Mutations in a minibinder against an F420-non-reducing hydrogenase subunit D domain protein

The surface covered by the binder was a largely helical patch of a bacterial protein containing an F420-non-reducing hydrogenase iron-sulfur subunit D domain. Leucine, isoleucine and aromatic side chains lay across it, bordered by acidic ones. All structures and changes in binding described here were computed from modelled interfaces, and none was measured.

Target sequence: MNEKNFTPKIITFCCNHSAYEAADMAGRLNLSYPEGINIIRVPCSGKVDIYHILKAFEKGADGVLVLACYEDNCKYLHGNIRAGKRVKYIKGLLEELGIEKERVEIHNLASNTGFRFVNLVKKMNDKVMELGPLKSIQ

Starting binder sequence: DSFFERFSARIYAAFALNAPPERKARVERRVLREARGRRPSEIRRHFRSTIAYYRRSGDPEIAAAFERVLRRFEREGRFNQ

The two are predicted to dock like this:
């Protein structure tokens, strides 16, 4: 199968004031997470547009994860809400193309939750491992 | 603004992710159908700008995809006015 030779590549957009700090905390706690997790620091999840997500897939990502502030704690008014709507749109677009909608996900994360960061990226990695590589081997 | 973002994203995704031919055709039909609510000059201007962008930015295959859809839109008479 593809378990031996497949390391999911997951582009993980992290909001600077929440998820990126949680990822930094995970590192300080020596928590490990899957090798293929590539963290991209963004000022706000609302700056992650549709083309950023599609470009990640074009460049070989098997999954894309958007980690945002909670709705009530977003520093950039409504940025996390806009990101959520974009992810929902992308899920529909992927389905239209015959691609699994679970390859893109959004979750909320607070700055002091390093263990939650690790849990979210592990769950995403497990899902993408189950789905297999996005790039056609078939 | 948001219409043109979604409009272009459908074409971009279908070609950048190498969707099967029938899925590409479905996307093209949907894009052409959605364009009916806009002035042809707006559609043409957006396509020309997008084609120019991808040619300059080093993605000629994507630019060619947008160019093909524009030619189809013009051939079907939606821009002849």
């Amino acid at each position: 199968m593809n378990e031996k030779n497949f390391t999911p590549k997951i582009i993980t957009f992290c909001c600077n004031h929440s998820a990126y700090e949680a990822a930094d905390m995970a590192g300080r706690l020596n928590l490990s997470y899957p090798e293929g997790i590539n963290i991209i620091r963004v000022p706000c999840s609302g700056k992650v547009d549709i083309y950023h997500i599609l470009k990640a897939f074009e460049k070989g990502a098997d999954g894309v994860l958007v980690l945002a502030c909670y709705e009530d704690n977003c520093k950039y008014l409504h940025g996390n809400i806009r990101a959520g709507k974009r992810v929902k749109y992308i899920k529909g677009l992927l389905e239209e193309l015959g691609i699994e909608k679970e390859r893109v996900e959004i979750h909320n994360l607070a700055s002091n939750t390093g263990f939650r960061f690790v849990n979210l990226v592990k769950k995403m990695n497990d899902k993408v491992m189950e789905l297999g590589p996005l790039k056609s081997i078939q | 603004d948001s219409f043109f973002e979604r409009f272009s994203a459908r074409i971009y995704a279908a070609f950048a992710l190498n969707a099967p031919p029938e899925r590409k055709a479905r996307v093209e039909r949907r894009v052409l159908r959605e364009a009916r609510g806009r002035r042809p000059s707006e559609i043409r201007r957006h396509f020309r700008s997008t084609i120019a962008y991808y040619r300059r930015s080093g993605d000629p295959e994507i630019a060619a995809a947008f160019e093909r859809v524009l030619r189809r839109f013009e051939r079907e008479g939606r821009f002849n006015q």

The 81-residue binder laid its first helix along the target's Ile50, Tyr51, Leu54, Tyr89 and Leu93, between Glu58 on one side and Glu96 on the other. Its second helix reached the target's Glu96 and Leu97. At each step, a script introduced one or more mutations into the best design so far, the incumbent, and the variant was compared with it. All mutations were in the binder.

Step 1. F4Y, E5A and R10I were made together in the first helix. Phe4 had no steady contact, and Glu5 lay against the target's Ile50, near the like-charged Asp49. Arg10 packed against the target's Tyr89 and Leu93, hydrogen-bonded to Tyr89 and formed a salt bridge with Glu96. Computed binding went down, and the starting design stayed. Tyr4 and Ala5 made no steady contact, while Ile10 kept only Leu93. Losing the arginine's polar interactions was a likely cause, although no mutation was tested alone.

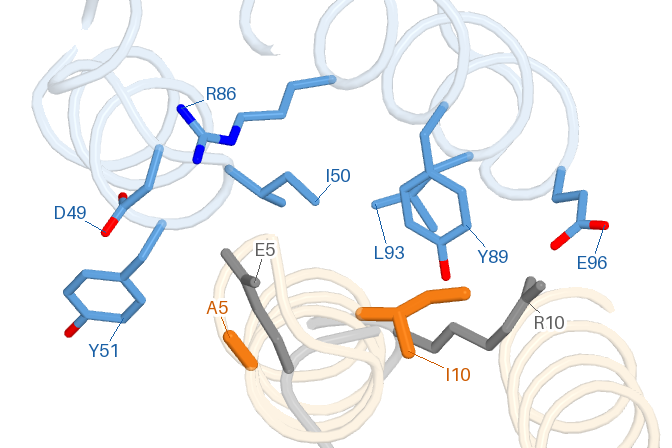
R10I and E5A near the target's Asp49, Ile50, Tyr89, Leu93 and Glu96, with old side chains in gray, new ones in orange and target residues in blue. These views use one predicted model apiece and draw its polar contacts as dashes; some don't hold up in repeat predictions, and the text doesn't count them.

Step 2. R30K replaced a second-helix arginine that formed a salt bridge with the target's Glu96. Computed binding was essentially unchanged, and the mutation was not kept. Lys30 made the same bridge, suggesting that either positive side chain could serve here.

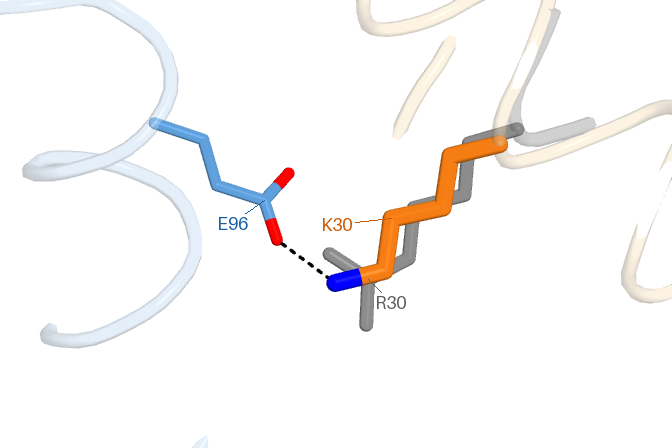
R30K beside the target's Glu96.

Step 3. In the first helix, R6Y changed an arginine that rested on the target's Tyr89 and hydrogen-bonded to it through the backbone. Computed binding went up, making this variant the incumbent. Tyr6 packed against both Ile50 and Tyr89 of the target, and the binder's Ala9 settled against the target's Tyr51. An aromatic ring probably covered this hydrophobic surface better than a flexible, charged chain.

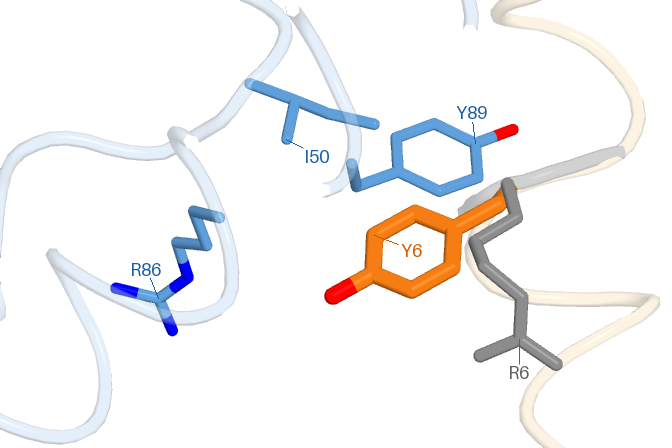
R6Y with the target's Ile50, Arg86 and Tyr89.

Step 4. R23E reversed a charge in the second helix, where Arg23 hydrogen-bonded to the backbone of the target's Glu96 and lay across Leu97 and Gly98. A steep fall in computed binding ruled the variant out. Glu23 only grazed Glu96. Glutamate could not donate the hydrogen bond, and it was probably repelled by this acidic edge of the target.

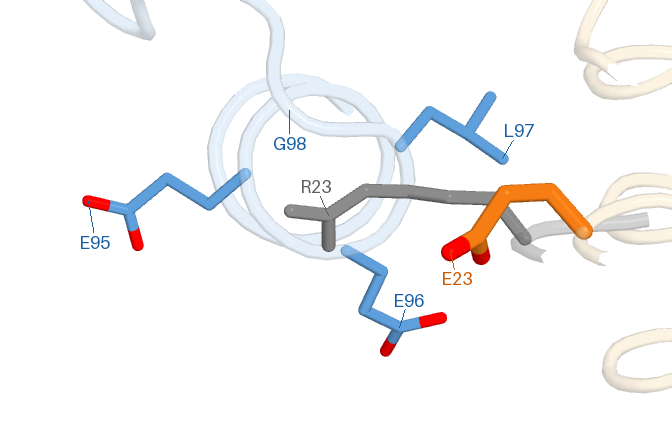
R23E near the target's Glu95, Glu96, Leu97 and Gly98.

Step 5. R23K altered the same arginine, with its contacts to the target's Glu96, Leu97 and Gly98. Computed binding held level, so Arg23 remained. Lys23 retained only the packing against Leu97. The hydrogen bond therefore seemed dispensable, which pointed to the negative charge or lost packing as the glutamate's problem.

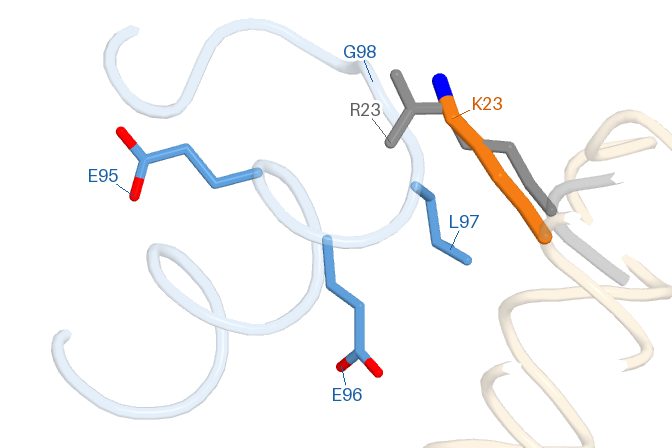
R23K near the target's Glu95, Glu96, Leu97 and Gly98.

Step 6. A9G removed the methyl group of a first-helix alanine that touched the target's Tyr51 and formed a backbone hydrogen bond with it. Computed binding dropped sharply, and the incumbent stood. Gly9 lost both interactions and merely brushed the target's Leu54 and Leu93. Glycine probably left a gap in a close fit, and its flexibility may also have loosened the helix.

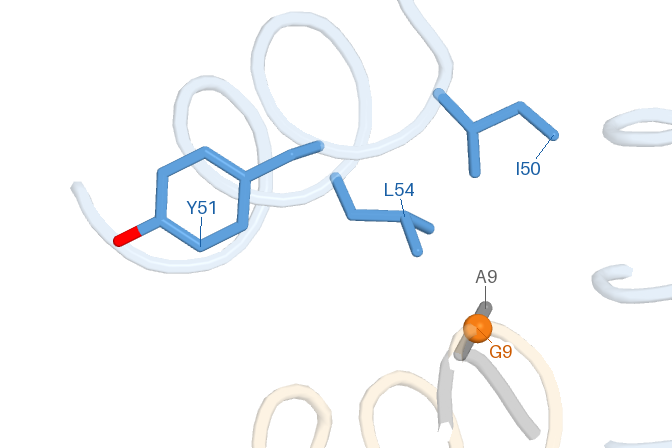
A9G with the target's Ile50, Tyr51 and Leu54.

Step 7. Y6F, A9L and R23L were combined. Tyr6 had packed against the target's Ile50 and Tyr89, Ala9 against Tyr51, and Arg23 along Glu96 to Gly98. The set was discarded after computed binding went down markedly. Phe6 preserved the ring's packing, with a backbone hydrogen bond to Tyr89. Leu9 touched Ile50 and Tyr51 but lacked the alanine's hydrogen bond, and Leu23 kept only Leu97. Crowding at position 9 was plausible, though the loss could not be assigned to one mutation.

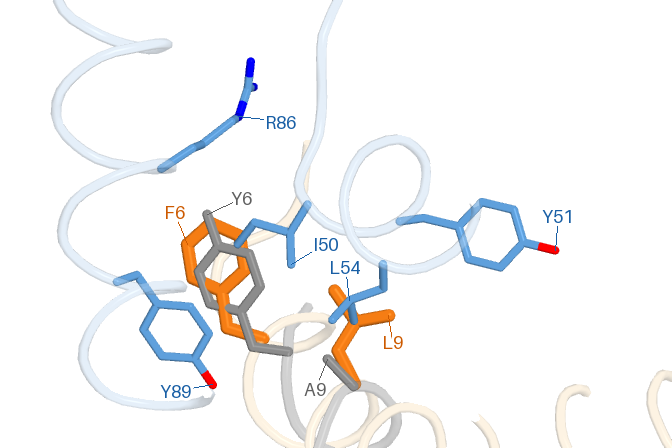
A9L and Y6F among the target's Ile50, Tyr51, Leu54 and Tyr89.

Step 8. A13G shortened the first-helix alanine seated against the target's Leu54 and Leu93. Computed binding declined, and Ala13 was retained. Gly13 made only glancing contact with the target's Leu54 and Leu97, and a new salt bridge from the binder's Glu5 to the target's Arg86 did not compensate. Here too, a methyl group appeared to supply close packing and perhaps helix stability.

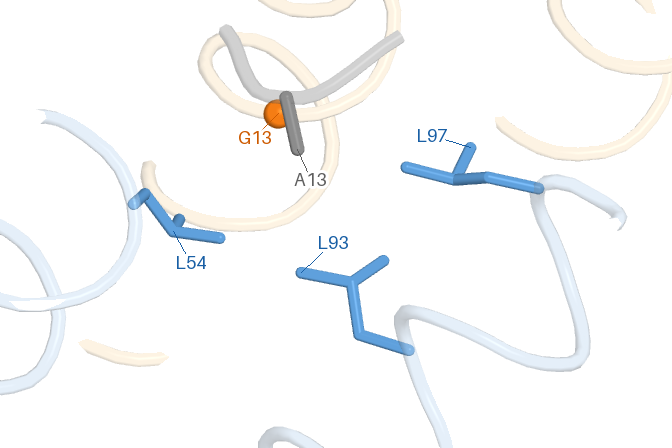
A13G facing the target's Leu54, Leu93 and Leu97.

Step 9. Y6E put an acid in place of the ring lying on the target's Ile50 and Tyr89. With computed binding lower, the incumbent kept its tyrosine. Glu6 packed against Tyr89 and formed a backbone hydrogen bond with it, but did not reach Ile50. Arginine had also missed Ile50, supporting the inference that covering it was the ring's advantage.

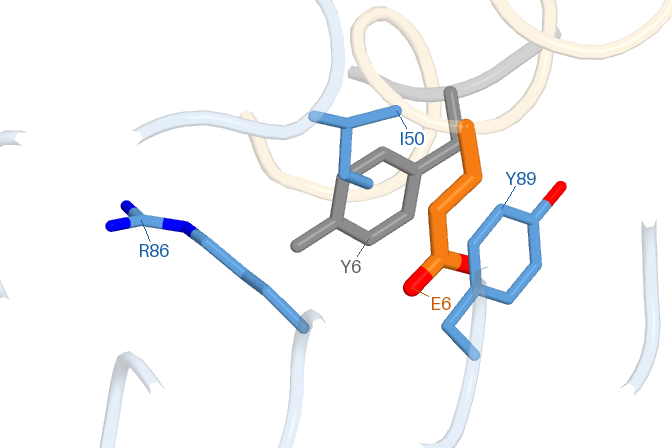
Y6E with the target's Ile50, Arg86 and Tyr89.

Step 10. D59R changed a binder loop residue that had no steady contact in the incumbent, although in the starting design it had been near the target's Glu58. Computed binding rose, and Arg59 was carried forward alongside Tyr6. The arginine formed a salt bridge with Glu58, apparently turning a possible repulsion at the rim into an attraction.

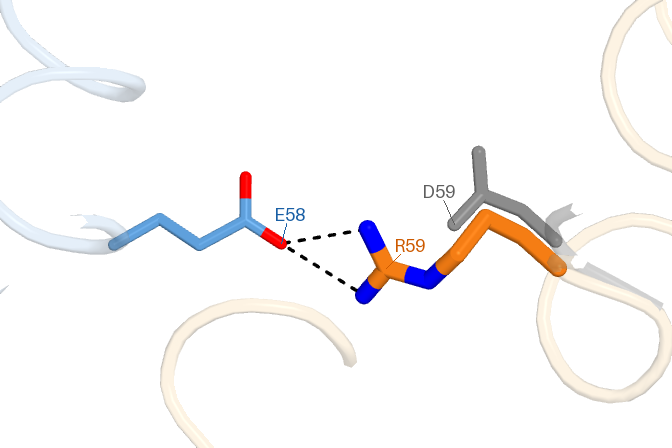
D59R beside the target's Glu58.

Step 11. S8W and Y12Q were introduced into the first helix. Ser8 scarcely touched the target's Tyr51, whereas Tyr12 packed against Tyr51, Leu54 and Glu58 and hydrogen-bonded to Glu58. The pair lowered computed binding and was dropped. Trp8 gained packing with the target's Ile50 and Tyr51, but Gln12 lost Glu58, and the binder's Ala9 lost Tyr51. Either the bulky tryptophan or the missing tyrosine could have disturbed the fit.

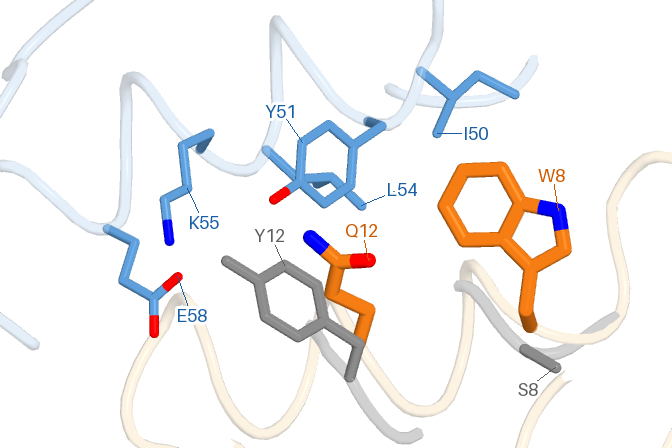
Y12Q and S8W near the target's Ile50, Tyr51, Leu54 and Glu58.

Step 12. A14E added a charge to the first helix, where Ala14 had only marginal contact with the target's Leu97. Computed binding went down, leaving the incumbent in place. Glu14 found no steady partner, while the binder's Ala9 lost the target's Tyr51 and Arg10 lost Leu93. The contacts did not reveal why, though an added acid may have suited this acidic site poorly.

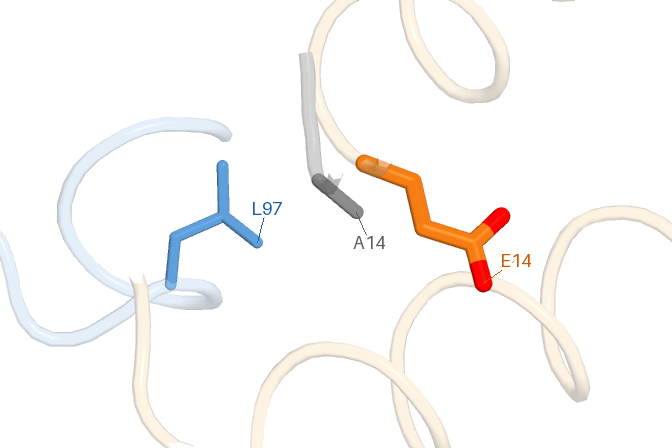
A14E near the target's Leu97.

Step 13. L17K replaced the leucine at the end of the first helix, which packed against the target's Phe57 and Ile99. Computed binding fell a long way, and the mutation was rejected. The variant could not be placed on the target with confidence, so its contacts were unknown. Burying a charge against hydrophobic side chains was the likely cost.

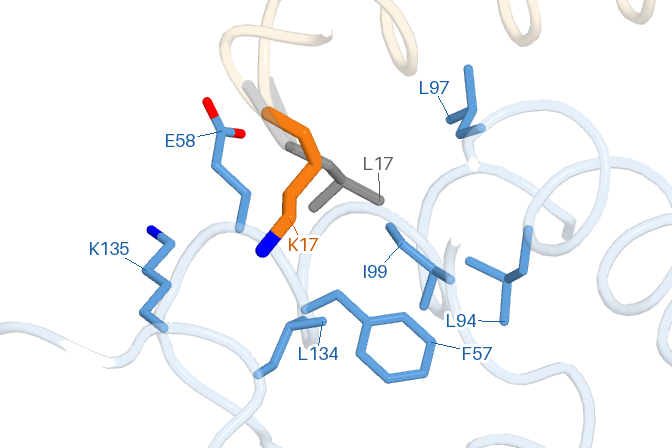
L17K laid onto the earlier design's pose, near the target's Phe57, Leu94, Leu97 and Ile99.

Step 14. R23I was paired with I43V. Arg23 hydrogen-bonded to the backbone of the target's Glu96 and packed against Leu97, while Ile43, in the third helix, had no steady target contact. Computed binding increased, and both mutations entered the incumbent. Ile23 kept Leu97, Val43 stayed clear of the target, and the binder's Ser8 gained packing and a backbone hydrogen bond with the target's Tyr51. These contacts did not show which mutation helped, but position 23 evidently could do without a positive charge.

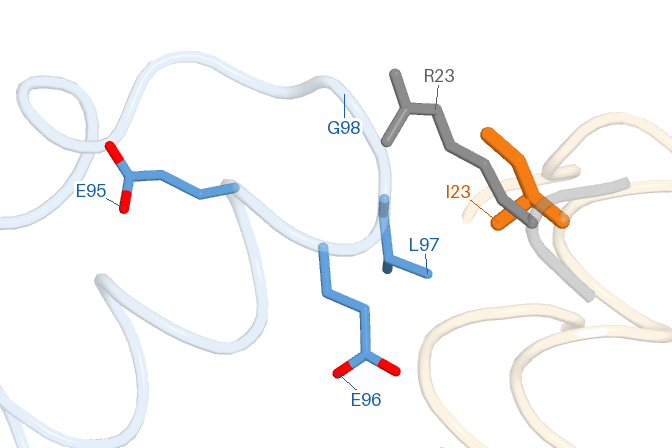
R23I near the target's Glu95, Glu96, Leu97 and Gly98.

Step 15. A9P, Y12F and P60F came together. Ala9 packed against and hydrogen-bonded to the target's Tyr51, Tyr12 touched Leu54 and hydrogen-bonded to Glu58, and Pro60, in the fourth helix, had no steady contact. The result was weaker computed binding, and none was kept. Pro9 still touched Tyr51 but lost the hydrogen bond. Phe12 packed against the target's Tyr51, Leu54 and Lys55, without a hydroxyl for Glu58, and Phe60 found no steady partner. The lost hydrogen bonds or a proline-distorted helix could have been responsible.

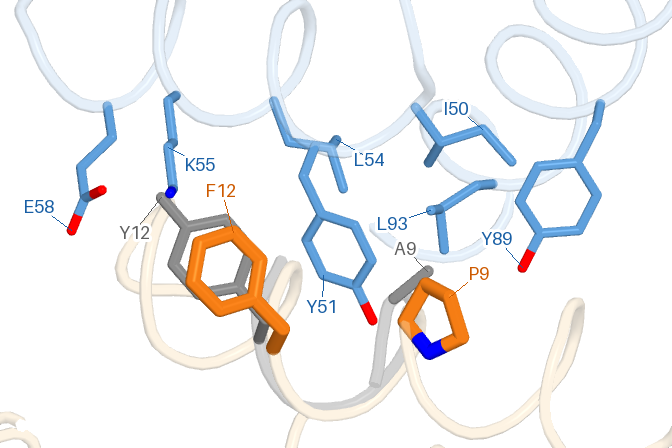
Y12F and A9P with the target's Tyr51, Leu54, Lys55 and Glu58.

Step 16. L17K was applied to the newer incumbent, in which Leu17 still lay against the target's Phe57 and Ile99. Computed binding again went down sharply, and the leucine stayed. This time the model placed Lys17 against the target's Ile99 and Leu134, without Phe57. Similar results in both backgrounds strengthened the inference that this site favored a nonpolar side chain.

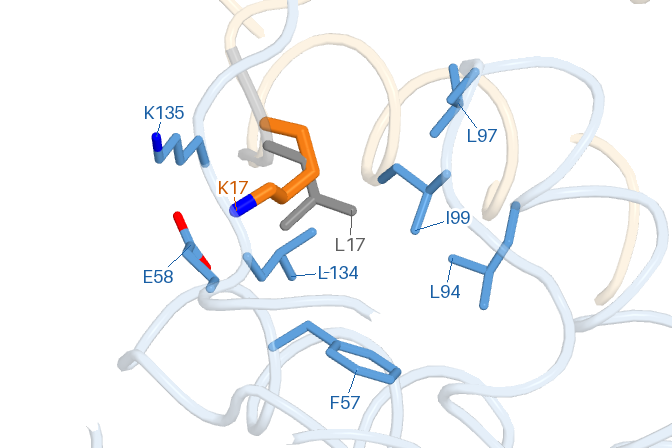
L17K among the target's Phe57, Leu97, Ile99 and Leu134.

Step 17. F7P, A13K and A16M all altered the first helix. Phe7 only grazed the target's Tyr51, Ala13 sat against Leu54 and Leu93, and Ala16 touched Glu58. A large decrease in computed binding eliminated the variant. No reliable bound arrangement emerged. Proline within the helix, lysine against the leucines and added bulk at position 16 were all possible causes.

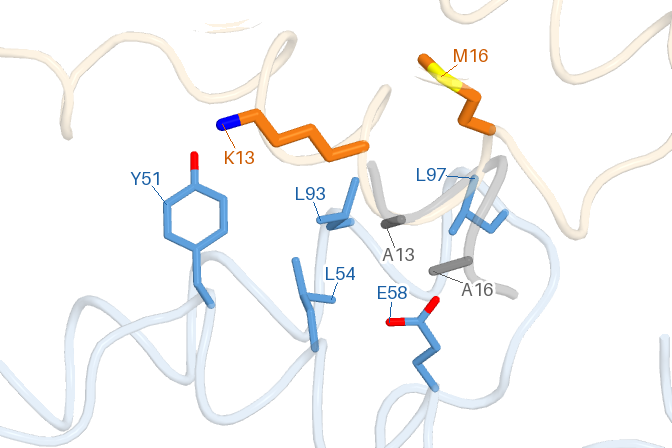
A13K and A16M laid onto the earlier design's pose, near the target's Leu54, Glu58 and Leu93.

Step 18. A13M, A16V and A19G changed the alanines touching the target's Leu54 and Leu93, its Glu58 and, faintly, its Leu97, respectively. Computed binding was far lower, and the incumbent was unchanged. Again the binder's placement was uncertain. Since these replacements were uncharged, limited room at positions 13 and 16 was a reasonable explanation, although the glycine in the loop might also have contributed.

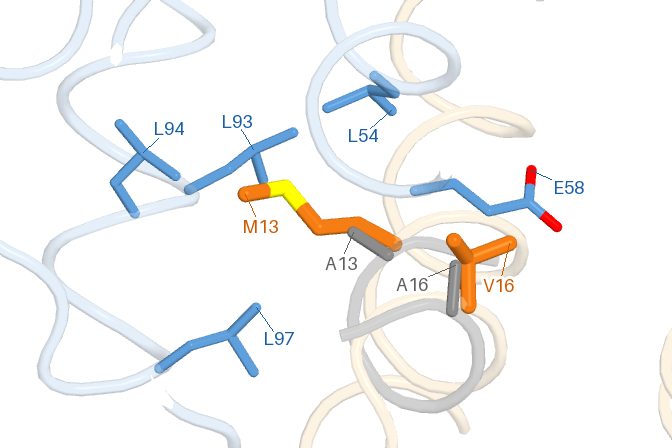
A13M and A16V facing the target's Leu54, Glu58 and Leu93.

Step 19. E5R and F7L were combined with I23R, which restored the original arginine. Glu5 and Phe7 made only slight contact with the target's Tyr51, and Ile23 packed against Leu97. Computed binding went up, and all three mutations were kept. Arg5 formed a salt bridge with the target's Asp49, packed against Tyr51 and hydrogen-bonded to it through the backbone. Leu7 just brushed the target's Tyr89, and Arg23 recovered its contacts with the Glu96 backbone and Gly98. Pairing with Asp49 was an attractive explanation, but no variant isolated it.

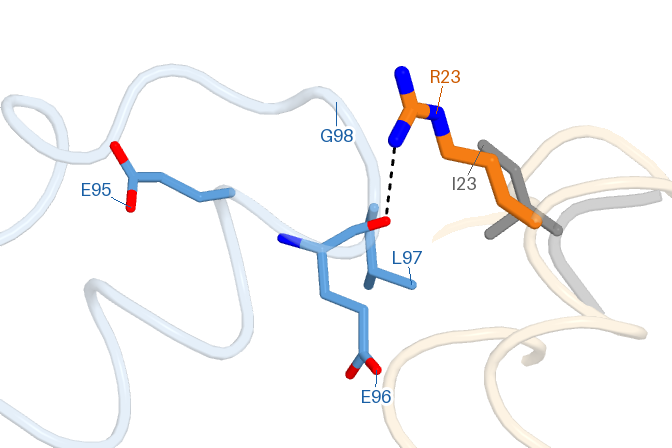
I23R near the target's Glu95, Glu96, Leu97 and Gly98.

The design from step 19 was the best overall, differing from the start by E5R, R6Y, F7L, I43V and D59R. Its computed binding was far above that of the starting design, and its interface was predicted with confidence.

Final binder sequence: DSFFRYLSARIYAAFALNAPPERKARVERRVLREARGRRPSEVRRHFRSTIAYYRRSGRPEIAAAFERVLRRFEREGRFNQ

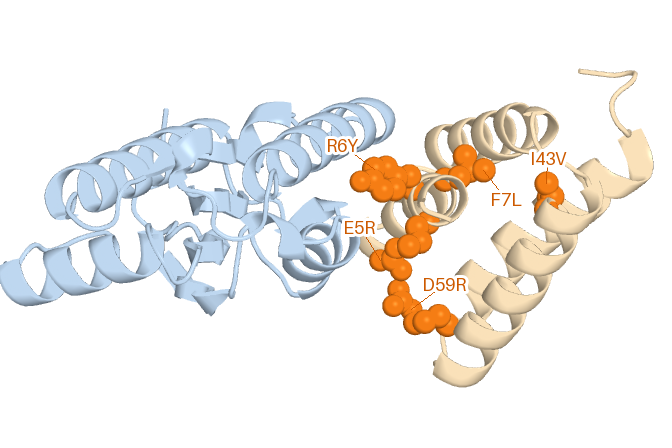
The final complex, with the target in pale blue, the binder in pale orange and side chains that differ from the start as orange spheres.

The predictions favored a closely fitted first helix on the target's hydrophobic patch. On the binder, this meant an aromatic ring at position 6 over the target's Ile50 and Tyr89, alanine at 9 against Tyr51, alanine at 13 against Leu54 and Leu93, and leucine at 17 against Phe57 and Ile99. Arg10, reaching the target's Tyr89 and Glu96, Tyr12, bonding to Glu58, and the small Ala16 also appeared valuable, although they were changed only in combinations.

Around this core, the predictions favored positive charges facing the target's acids: arginine at 59 for Glu58, arginine or lysine at 30 for Glu96 and, less certainly, arginine at 5 for Asp49. Position 23 accepted arginine, lysine or isoleucine, each packing against the target's Leu97. The modelled outcomes argued against glutamate at 6, 14 or 23, glycine at 9 or 13, and lysine at 17. On the weaker evidence of combined mutations, they also argued against proline within the first helix and larger side chains at 9, 13 and 16.